# Substitutions in an antibody Fv against a clan AA aspartic protease

The target, a clan AA aspartic protease from Saganbacteria (possibly a single domain of it): MDGIVNSNFEPLIKIGLLVENKRKDFEAVIDTGFNGFISIPQKIIELTSWQFIGYEAYELASGEIIKDKVYLGDILFCKKKKYTYILSNKTNDILVGTKLFINKVLTINFKSKKVGISDA

The starting binder, an antibody Fv of 222 residues: VH: EVQLVQSGAEVKKPGASVKVSCKASGYTSTFFQVYWVRQAPGQGLEWIGEILTETNNKNFNEKFKSRATLTVDTSTSTAYLELSSLRSEDTAVYYCARVDRSIYWGQGTLVTVSS VL: DIQMTQSPSSLSASVGDRVTITCKASQNIKKQVAWFQQKPGKAPKGLIRSRNTLESGVPSRFSGSGSGTDFTLTISSLQPEDFATYYCQQYEEAPYTFGQGTKVEIK

Predicted starting complex, target first:
Amino acid sequence: MDGIVNSNFEPLIKIGLLVENKRKDFEAVIDTGFNGFISIPQKIIELTSWQFIGYEAYELASGEIIKDKVYLGDILFCKKKKYTYILSNKTNDILVGTKLFINKVLTINFKSKKVGISDA
Amino acid sequence: EVQLVQSGAEVKKPGASVKVSCKASGYTSTFFQVYWVRQAPGQGLEWIGEILTETNNKNFNEKFKSRATLTVDTSTSTAYLELSSLRSEDTAVYYCARVDRSIYWGQGTLVTVSS
Amino acid sequence: DIQMTQSPSSLSASVGDRVTITCKASQNIKKQVAWFQQKPGKAPKGLIRSRNTLESGVPSRFSGSGSGTDFTLTISSLQPEDFATYYCQQYEEAPYTFGQGTKVEIK
């Protein structure tokens, strides 16, 4: 079992991050509507040694342009170190997107409330 | 081993355009960021701009924004810089750089702009 | 734009010397500084990122320190292959500006 479905029916996994030079586990929400790699709160990123590499810009319906910072760094995903593209966010949630599951099978069982991740 | 190979030297007249290519050779790898730097003869390094390959988001040094175009063809692992409306002060060696876990540099492309 | 000011602009040193190059940013760049080595006719070579993280294959005699606005590259025992020009670069915000360079010459 690689993760769980919580009482709000959100599929959760653990992600390992190196924060203040210590390995810490964080709960992350799997979001199949997010077509990136991973989105991490800026406050957590500021405690890492990750490399800033630029911005992603979005235009809101209002016409306002929002820029989110982008980083590169290692995460522990499925018990393996993965160097990945990290989008910052202003929330309290870590989101895992579909690109972290390339070459993998993601199984979410809402009855047993289990999340499985296996190689394709 | 990843190597970045840039297109050959160019000689241009003022007002022309130049397009420099930067291809990864060896094996196909994912670049998350490609940026371009130039160095005029006897001068330091000047950052031109970047492209984030996952989204094609671009950020430019404002000095070049109106004249520079950055593109990436992921199927060939090739990045391009196009600089238009060339002036004599654009004479420089142009470098591409790729960020993965390390930074990799192309060999440089001399662009000479003379009347 | 963030200005990066290197000191000194050049220096002469002997093999075995400890060499220190400084770089001052015009505003706080946290630890977002890189250092590069460049030899004549060659592309720059990355030495250090994130203030003090050595790039792969870079000898341990190279080290970086500092934070905020003041940063230092140190070569603990200069070797013949270290005679080159060194650049700092900030990458806290675009444009990712370079210092003007420090030429290290044999004495």
């Amino acid at each position: 079992m690689d993760g769980i479905v919580n009482s709000n029916f959100e599929p959760l996994i653990k992600i390992g991050l190196l924060v203040e030079n210590k390995r810490k586990d964080f709960e992350a929400v799997i979001d199949t509507g997010f077509n990136g790699f991973i989105s991490i709160p800026q406050k957590i990123i500021e405690l890492t040694s990750w490399q800033f590499i630029g911005y992603e810009a979005y235009e809101l319906a209002s016409g306002e342009i929002i820029k989110d910072k982008v980083y590169l760094g290692d995460i522990l995903f499925c018990k393996k170190k993965k160097y990945t593209y990290i989008l910052s966010n202003k929330t309290n949630d870590i989101l895992v997107g579909t690109k972290l599951f390339i070459n993998k099978v993601l199984t979410i069982n809402f009855k047993s409330k289990k999340v499985g991740i296996s190689d394709a | 081993e990843v190597q970045l190979v840039q297109s050959g030297a160019e000689v241009k007249k003022p007002g022309a355009s130049v397009k420099v290519s930067c291809k990864a050779s060896g094996y196909t790898s994912t670049f998350f960021q490609v940026y371009w730097v130039r160095q005029a003869p006897g001068q330091g390094l000047e950052w031109i701009g970047e492209i984030l390959t996952e989204t094609n988001n671009k950020n430019f040094n404002e000095k070049f924004k109106s004249r520079a175009t950055l593109t990436v063809d992921t199927s060939t692992s090739t990045a391009y810089l196009e600089l238009s409306s060339l002036r004599s002060e654009d004479t420089a060696v142009y470098y591409c750089a790729r960020v993965d876990r390390s930074i990799y540099w192309g060999q440089g492309t001399l662009v000479t702009v003379s009347s | 734009d963030i200005q990066m000011t290197q000191s000194p602009s050049s220096l002469s040193a002997s093999v075995g010397d400890r060499v220190t190059i400084t770089c001052k940013a015009s505003q706080n760049i946290k630890k977002q500084v890189a250092w590069f080595q460049q030899k004549p006719g060659k592309a720059p070579k990355g030495l250090i990122r994130s203030r003090n993280t050595l790039e792969s294959g870079v000898p341990s005699r190279f080290s970086g320190s500092g934070s905020g606005t003041d940063f230092t590259l140190t070569i603990s025992s200069l070797q013949p292959e270290d005679f080159a020009t060194y650049y700092c670069q900030q990458y806290e915000e675009a444009p990712y500006t370079f210092g003007q360079g420090t030429k290290v010459e044999i004495k």

The site lies mostly on the target's strands, taking in the stretch from Gln51 to Ala57, Lys69, Leu72, Asp74, Tyr83 and Tyr85, with Phe37 in a loop and Lys99 in a helix. It offers hydrophobic side chains, exposed backbone and scattered charges.

Every structure and binding effect described here is predicted by computer, not measured. Residues are numbered sequentially along each chain, without an antibody numbering scheme. Each variant is made from, and compared with, the best design so far, called the incumbent.

## Light-chain I29V

I29V brings no predicted change in binding. Neither isoleucine nor valine makes steady contact with the target from this CDR-L1 position, so removing a methyl group plausibly costs little. Heavy-chain Asn59 and Arg101 pick up contacts elsewhere, without evident benefit. The starting design remains the incumbent.

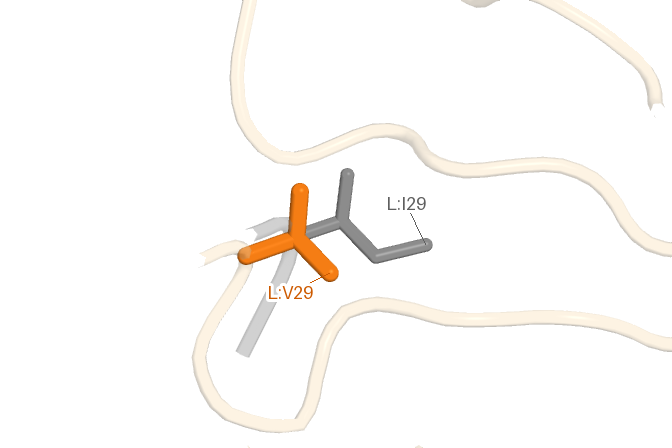
Light-chain I29V, with the old side chain gray and the new one orange; target residues, blue in these close-ups, are too distant to be drawn here. Here and below, any dashes link polar atoms that lie close in one sampled model; the text counts only contacts that most of the models share.

## Heavy-chain E54D

Introducing E54D is expected to weaken binding. In CDR-H2, Glu54 lies against target Phe37 and Tyr85 and forms a salt bridge with target Lys99. Aspartate keeps the bridge and the Tyr85 packing, and adds a hydrogen bond to Tyr85 through its backbone. However, it loses Phe37, as does heavy-chain Phe32. Glutamate's extra methylene probably lets it pack and pair its charge at once, and glutamate stays.

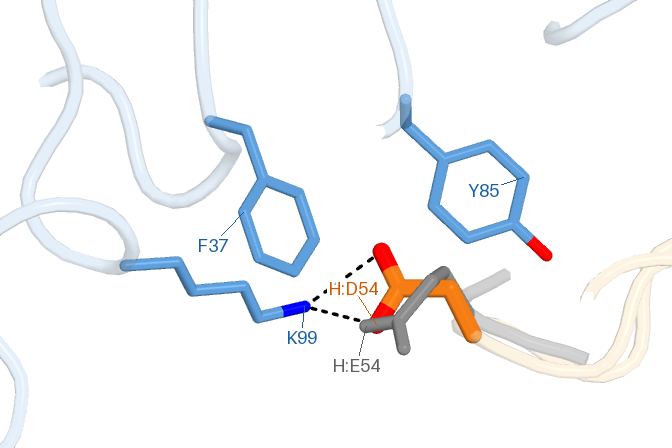
Heavy-chain E54D with target Phe37, Tyr85 and Lys99.

## Heavy-chain E50I

With E50I, predicted binding suffers badly. Glu50 in CDR-H2 only grazes target Ile53 and Gly54, whereas isoleucine packs against Ile53. Meanwhile, heavy-chain Phe32 loses its hold on target Phe37, Leu72 and Tyr85, and heavy-chain Phe31 moves onto Phe37, Leu72 and Tyr83. These contacts do not readily explain so large a loss, though a polar group may suit the nearby target backbone better. The substitution is dropped.

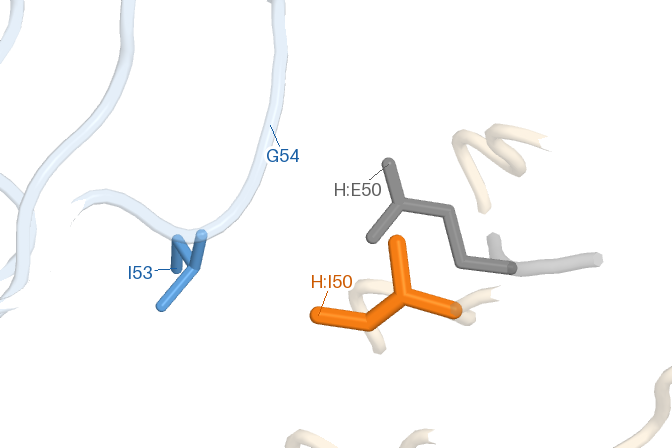
Heavy-chain E50I with target Ile53 and Gly54.

## Heavy-chain F32I

For F32I, the predicted binding outlook is negative. The CDR-H1 phenylalanine rests on a hydrophobic patch formed by target Phe37, Leu72 and Tyr85, while isoleucine makes no steady target contact. A shorter, branched side chain apparently cannot replace the broad ring, and new light-chain contacts with target Glu46 and Ser49 do not compensate. Phe32 is retained.

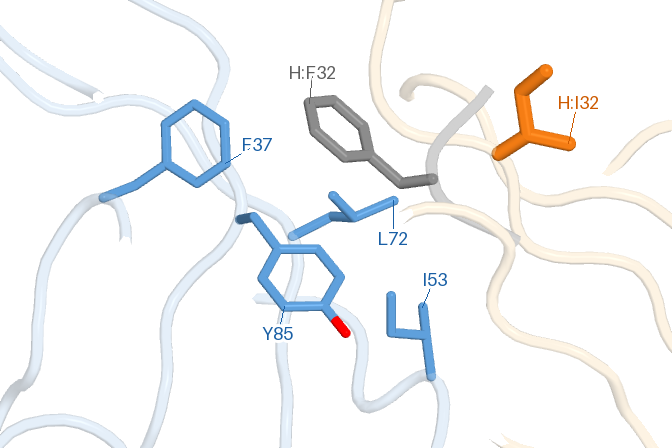
Heavy-chain F32I with target Phe37, Ile53, Leu72 and Tyr85.

## Heavy-chain N57S

N57S leaves modelled binding about the same. Asn57 in CDR-H2 packs against target Glu56 and hydrogen-bonds to the backbone of target Ala57. Serine gives up the packing but preserves the bond, suggesting that a small polar group suffices here. The incumbent keeps asparagine.

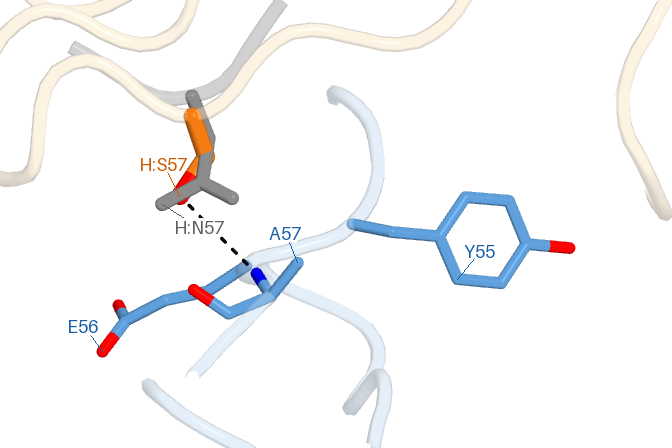
Heavy-chain N57S with target Tyr55, Glu56 and Ala57.

## Light-chain A94L

Adding A94L should make binding tighter, by prediction. Alanine in CDR-L3 has no steady target contact, but leucine reaches target Tyr55 and Lys67. An aromatic ring and the hydrocarbon stem of a lysine are both natural partners for it.

Across the interface, heavy-chain Phe31 takes over the hydrophobic patch from Phe32, packing on target Phe37, Leu72 and Thr84. A similar exchange accompanied E50I, so the leucine's own packing is the likelier source of the gain. This variant becomes the incumbent.

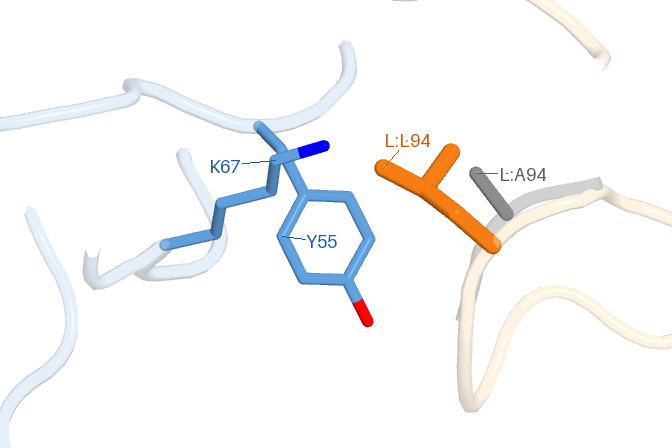
Light-chain A94L with target Tyr55 and Lys67, the old binder laid onto the new pose.

## Heavy-chain E54D on the A94L background

In this setting, E54D again lowers predicted binding. Aspartate holds on to target Tyr85 and the salt bridge with Lys99, but lets go of Phe37. Seeing the same loss in both backgrounds strengthens the inference that length matters here, beyond charge. Glu54 stays.

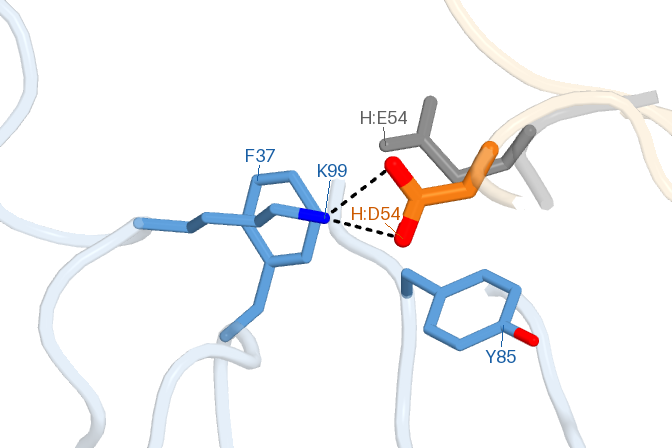
Heavy-chain E54D in the A94L background, with target Phe37, Tyr85 and Lys99.

## Heavy-chain V99R

The computed binding outlook for V99R is neutral. In the incumbent, this CDR-H3 valine packs against target Gln51 and Ile53. Arginine does likewise and adds a hydrogen bond to Gln51. Elsewhere, heavy-chain Arg101 loses its salt bridge with target Asp74, and heavy-chain Asn57 and Asn59 lose hydrogen bonds. Gains and losses may cancel, and valine is kept.

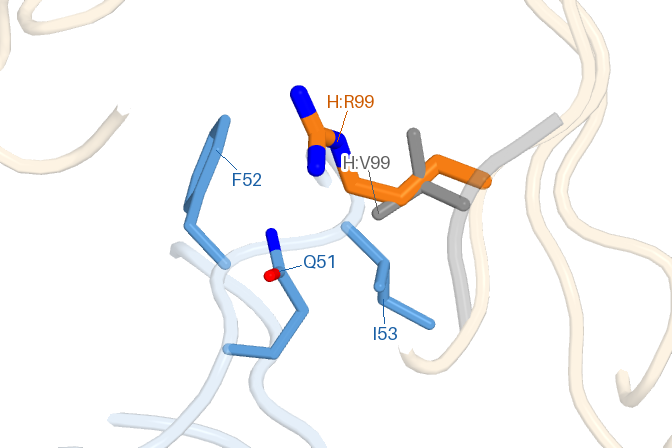
Heavy-chain V99R with target Gln51, Phe52 and Ile53.

## Light-chain Y91S

Y91S yields a better predicted binder. Tyr91 in CDR-L3 packs against target Phe52. Serine maintains that contact despite its size, and its backbone gains a hydrogen bond to target Tyr55. The ring therefore seems dispensable, and removing it may let the loop settle more comfortably. Y91S joins A94L in the incumbent.

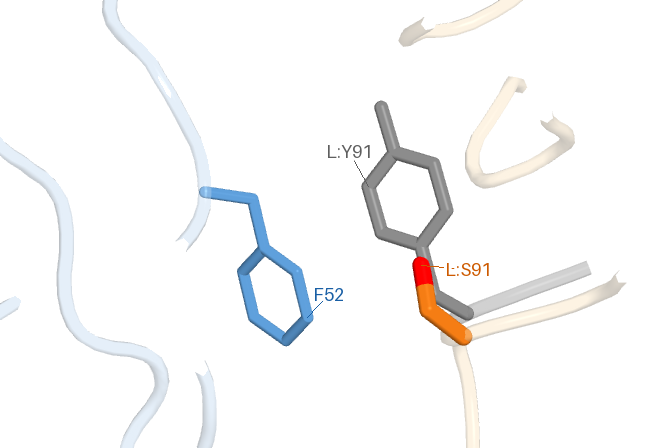
Light-chain Y91S with target Phe52.

## Heavy-chain F31W

Introducing F31W is expected to make little difference to binding. Phe31 in CDR-H1 now covers target Phe37, Leu72, Tyr83, Thr84 and Tyr85, and tryptophan covers the same residues. The larger ring finds no new partner, while the Arg101 salt bridge and an Asn57 hydrogen bond lapse in the heavy chain. Either aromatic appears to serve, and phenylalanine remains.

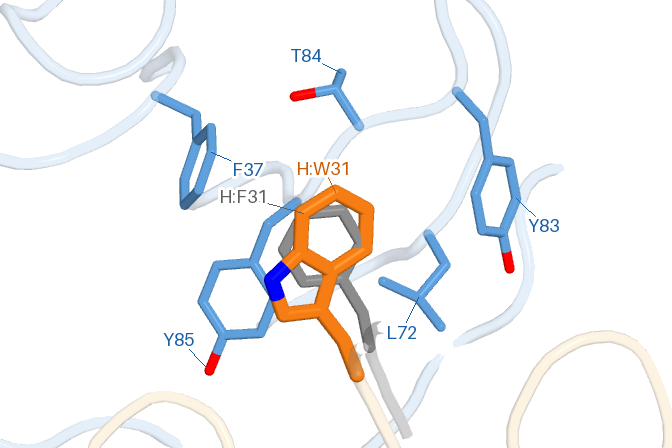
Heavy-chain F31W with target Phe37, Leu72, Tyr83, Thr84 and Tyr85.

## Light-chain L94F

With L94F, modelled binding suffers. Leucine sits against target Tyr55 and Lys67, whereas phenylalanine keeps Tyr55, leaves Lys67 and meets Phe52 and Gly54. The pose shifts, and heavy-chain Phe31 loses much of the hydrophobic patch as Phe32 moves back onto it. The rigid ring may be too bulky for the arrangement that leucine supports. Leu94 stays.

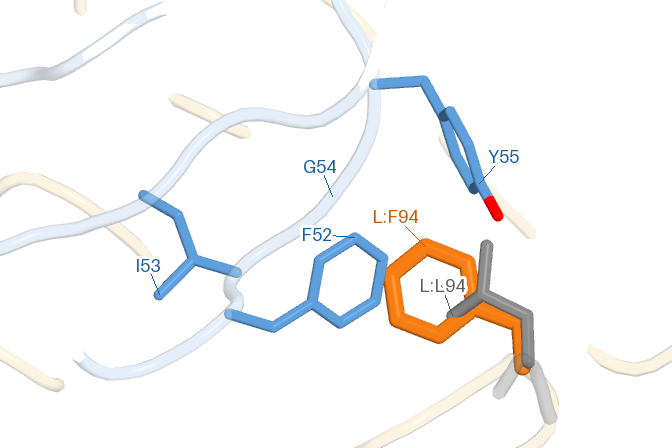
Light-chain L94F with target Phe52, Ile53, Gly54 and Tyr55, the old binder laid onto the new pose.

## Light-chain L94I

For L94I, the predicted binding outlook is neutral. Isoleucine keeps leucine's packing on target Tyr55 but not on Lys67, which suggests that Tyr55 is the more important partner. Alongside the alanine and phenylalanine results, this points to a medium-sized aliphatic side chain. The incumbent retains leucine.

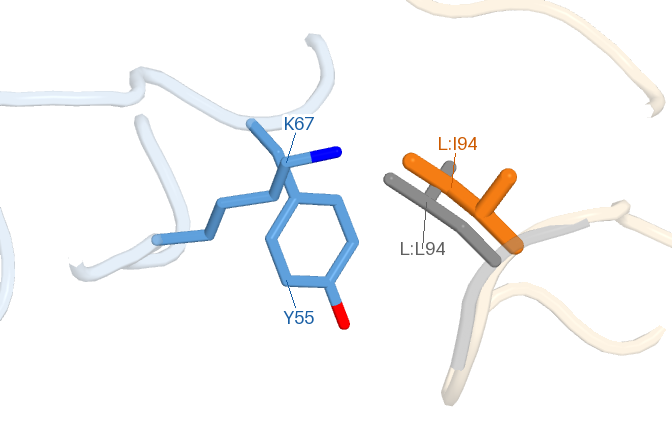
Light-chain L94I with target Tyr55 and Lys67.

## Heavy-chain Q33S

Q33S gives a better binder in the prediction. Both glutamine and serine at this CDR-H1 position pack against target Ile53 and hydrogen-bond to its backbone. The difference lies with the neighbors: heavy-chain Tyr35 now also packs on Ile53 and bonds to its backbone, and heavy-chain Leu52 gains packing there. Serine seems to do glutamine's job while making room for them. Although heavy-chain Asn57 loses its bond to target Ala57, Q33S is carried into the incumbent.

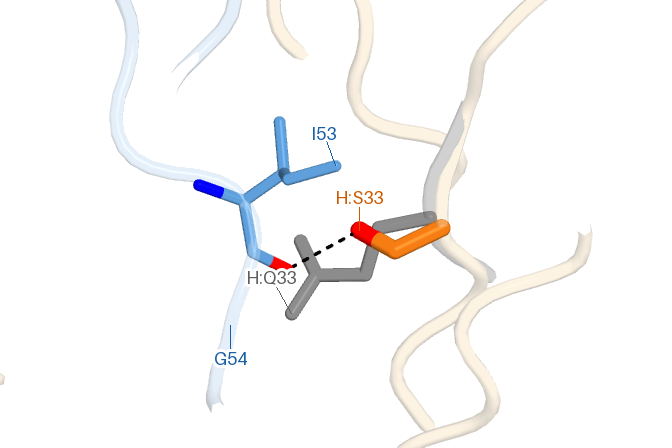
Heavy-chain Q33S with target Ile53 and Gly54.

## Heavy-chain L52F

Introducing L52F is expected to make binding far weaker. Leu52 in CDR-H2 lies across target Ile53, Gly54, Tyr55 and Val70. Phenylalanine keeps the Ile53-to-Tyr55 stretch but trades Val70 for Glu56, a less suitable partner for a nonpolar ring. Heavy-chain Phe31 also loses target Thr84, and light-chain Arg49 loses its bond to the backbone of target Trp50. Such distant changes suggest that the ring disturbs a close fit. Leucine is kept.

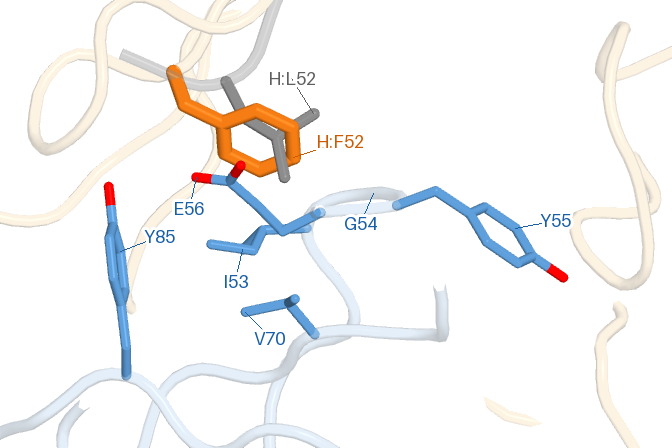
Heavy-chain L52F with target Ile53, Gly54, Tyr55, Glu56, Val70 and Tyr85.

## Heavy-chain S102R

With S102R, predicted binding is essentially unaffected. Serine and arginine alike only brush target Gln51 from this CDR-H3 position, so the added length and charge seem to find no useful partner. The incumbent is unchanged.

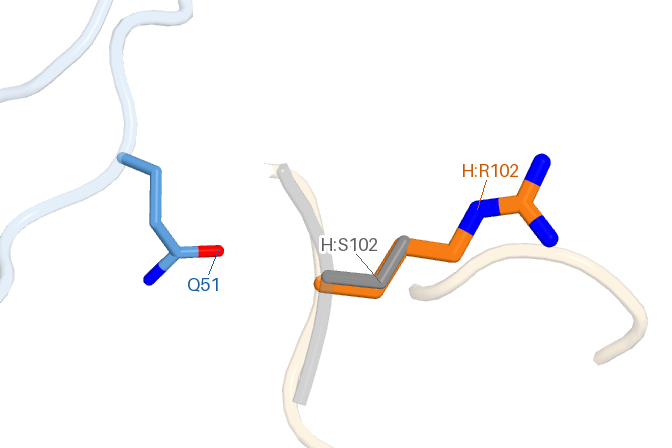
Heavy-chain S102R with target Gln51.

## The final design

The best design carries light-chain A94L and Y91S and heavy-chain Q33S. It is predicted to bind far better than the starting Fv, and its interface is modelled with confidence.

Its sequence: VH: EVQLVQSGAEVKKPGASVKVSCKASGYTSTFFSVYWVRQAPGQGLEWIGEILTETNNKNFNEKFKSRATLTVDTSTSTAYLELSSLRSEDTAVYYCARVDRSIYWGQGTLVTVSS VL: DIQMTQSPSSLSASVGDRVTITCKASQNIKKQVAWFQQKPGKAPKGLIRSRNTLESGVPSRFSGSGSGTDFTLTISSLQPEDFATYYCQQSEELPYTFGQGTKVEIK

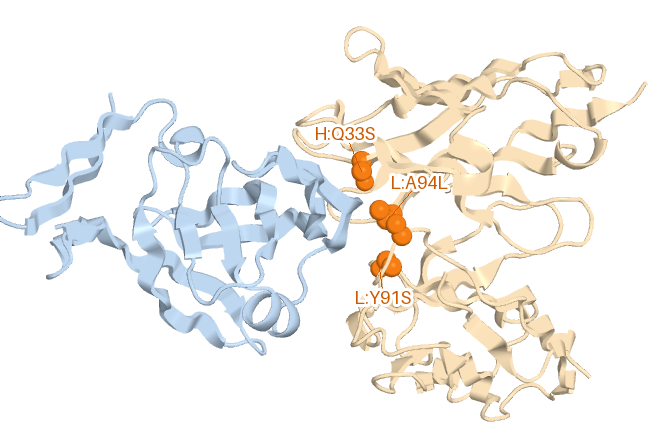
The final complex, with the target pale blue, the binder pale orange and the side chains that differ from the start as orange spheres.

## What this target wants from a binder

The predictions favor an aromatic ring on the patch around target Phe37, Leu72 and Tyr85. Heavy-chain Phe32 supplies it at the start and Phe31 in the final design, where tryptophan does about as well. Beside it, heavy-chain position 54 favors glutamate, long enough to touch Phe37 while pairing with target Lys99.

Along the target strand from Gln51 to Tyr55, the predictions favor modest side chains and hydrogen bonds to the backbone. In the heavy chain, that means serine at 33, leaving room for Tyr35, leucine at 52, and glutamate at 50, which ends up bonded to the Tyr55 backbone. In the light chain, it means serine at 91 against target Phe52, and leucine or isoleucine at 94 against target Tyr55. Salt bridges from heavy-chain Arg101 to target Asp74 and from light-chain Glu92 to target Lys69 complete the modelled interface, though neither position was varied.

Heavy-chain positions 57, 99 and 102 and light-chain position 29 tolerate the substitutions tried, without predicted gain. The changes to avoid, on these predictions, are phenylalanine at heavy-chain 52 or light-chain 94, aspartate at heavy-chain 54, isoleucine at heavy-chain 50, and isoleucine in place of heavy-chain Phe32 while that ring covers the hydrophobic patch.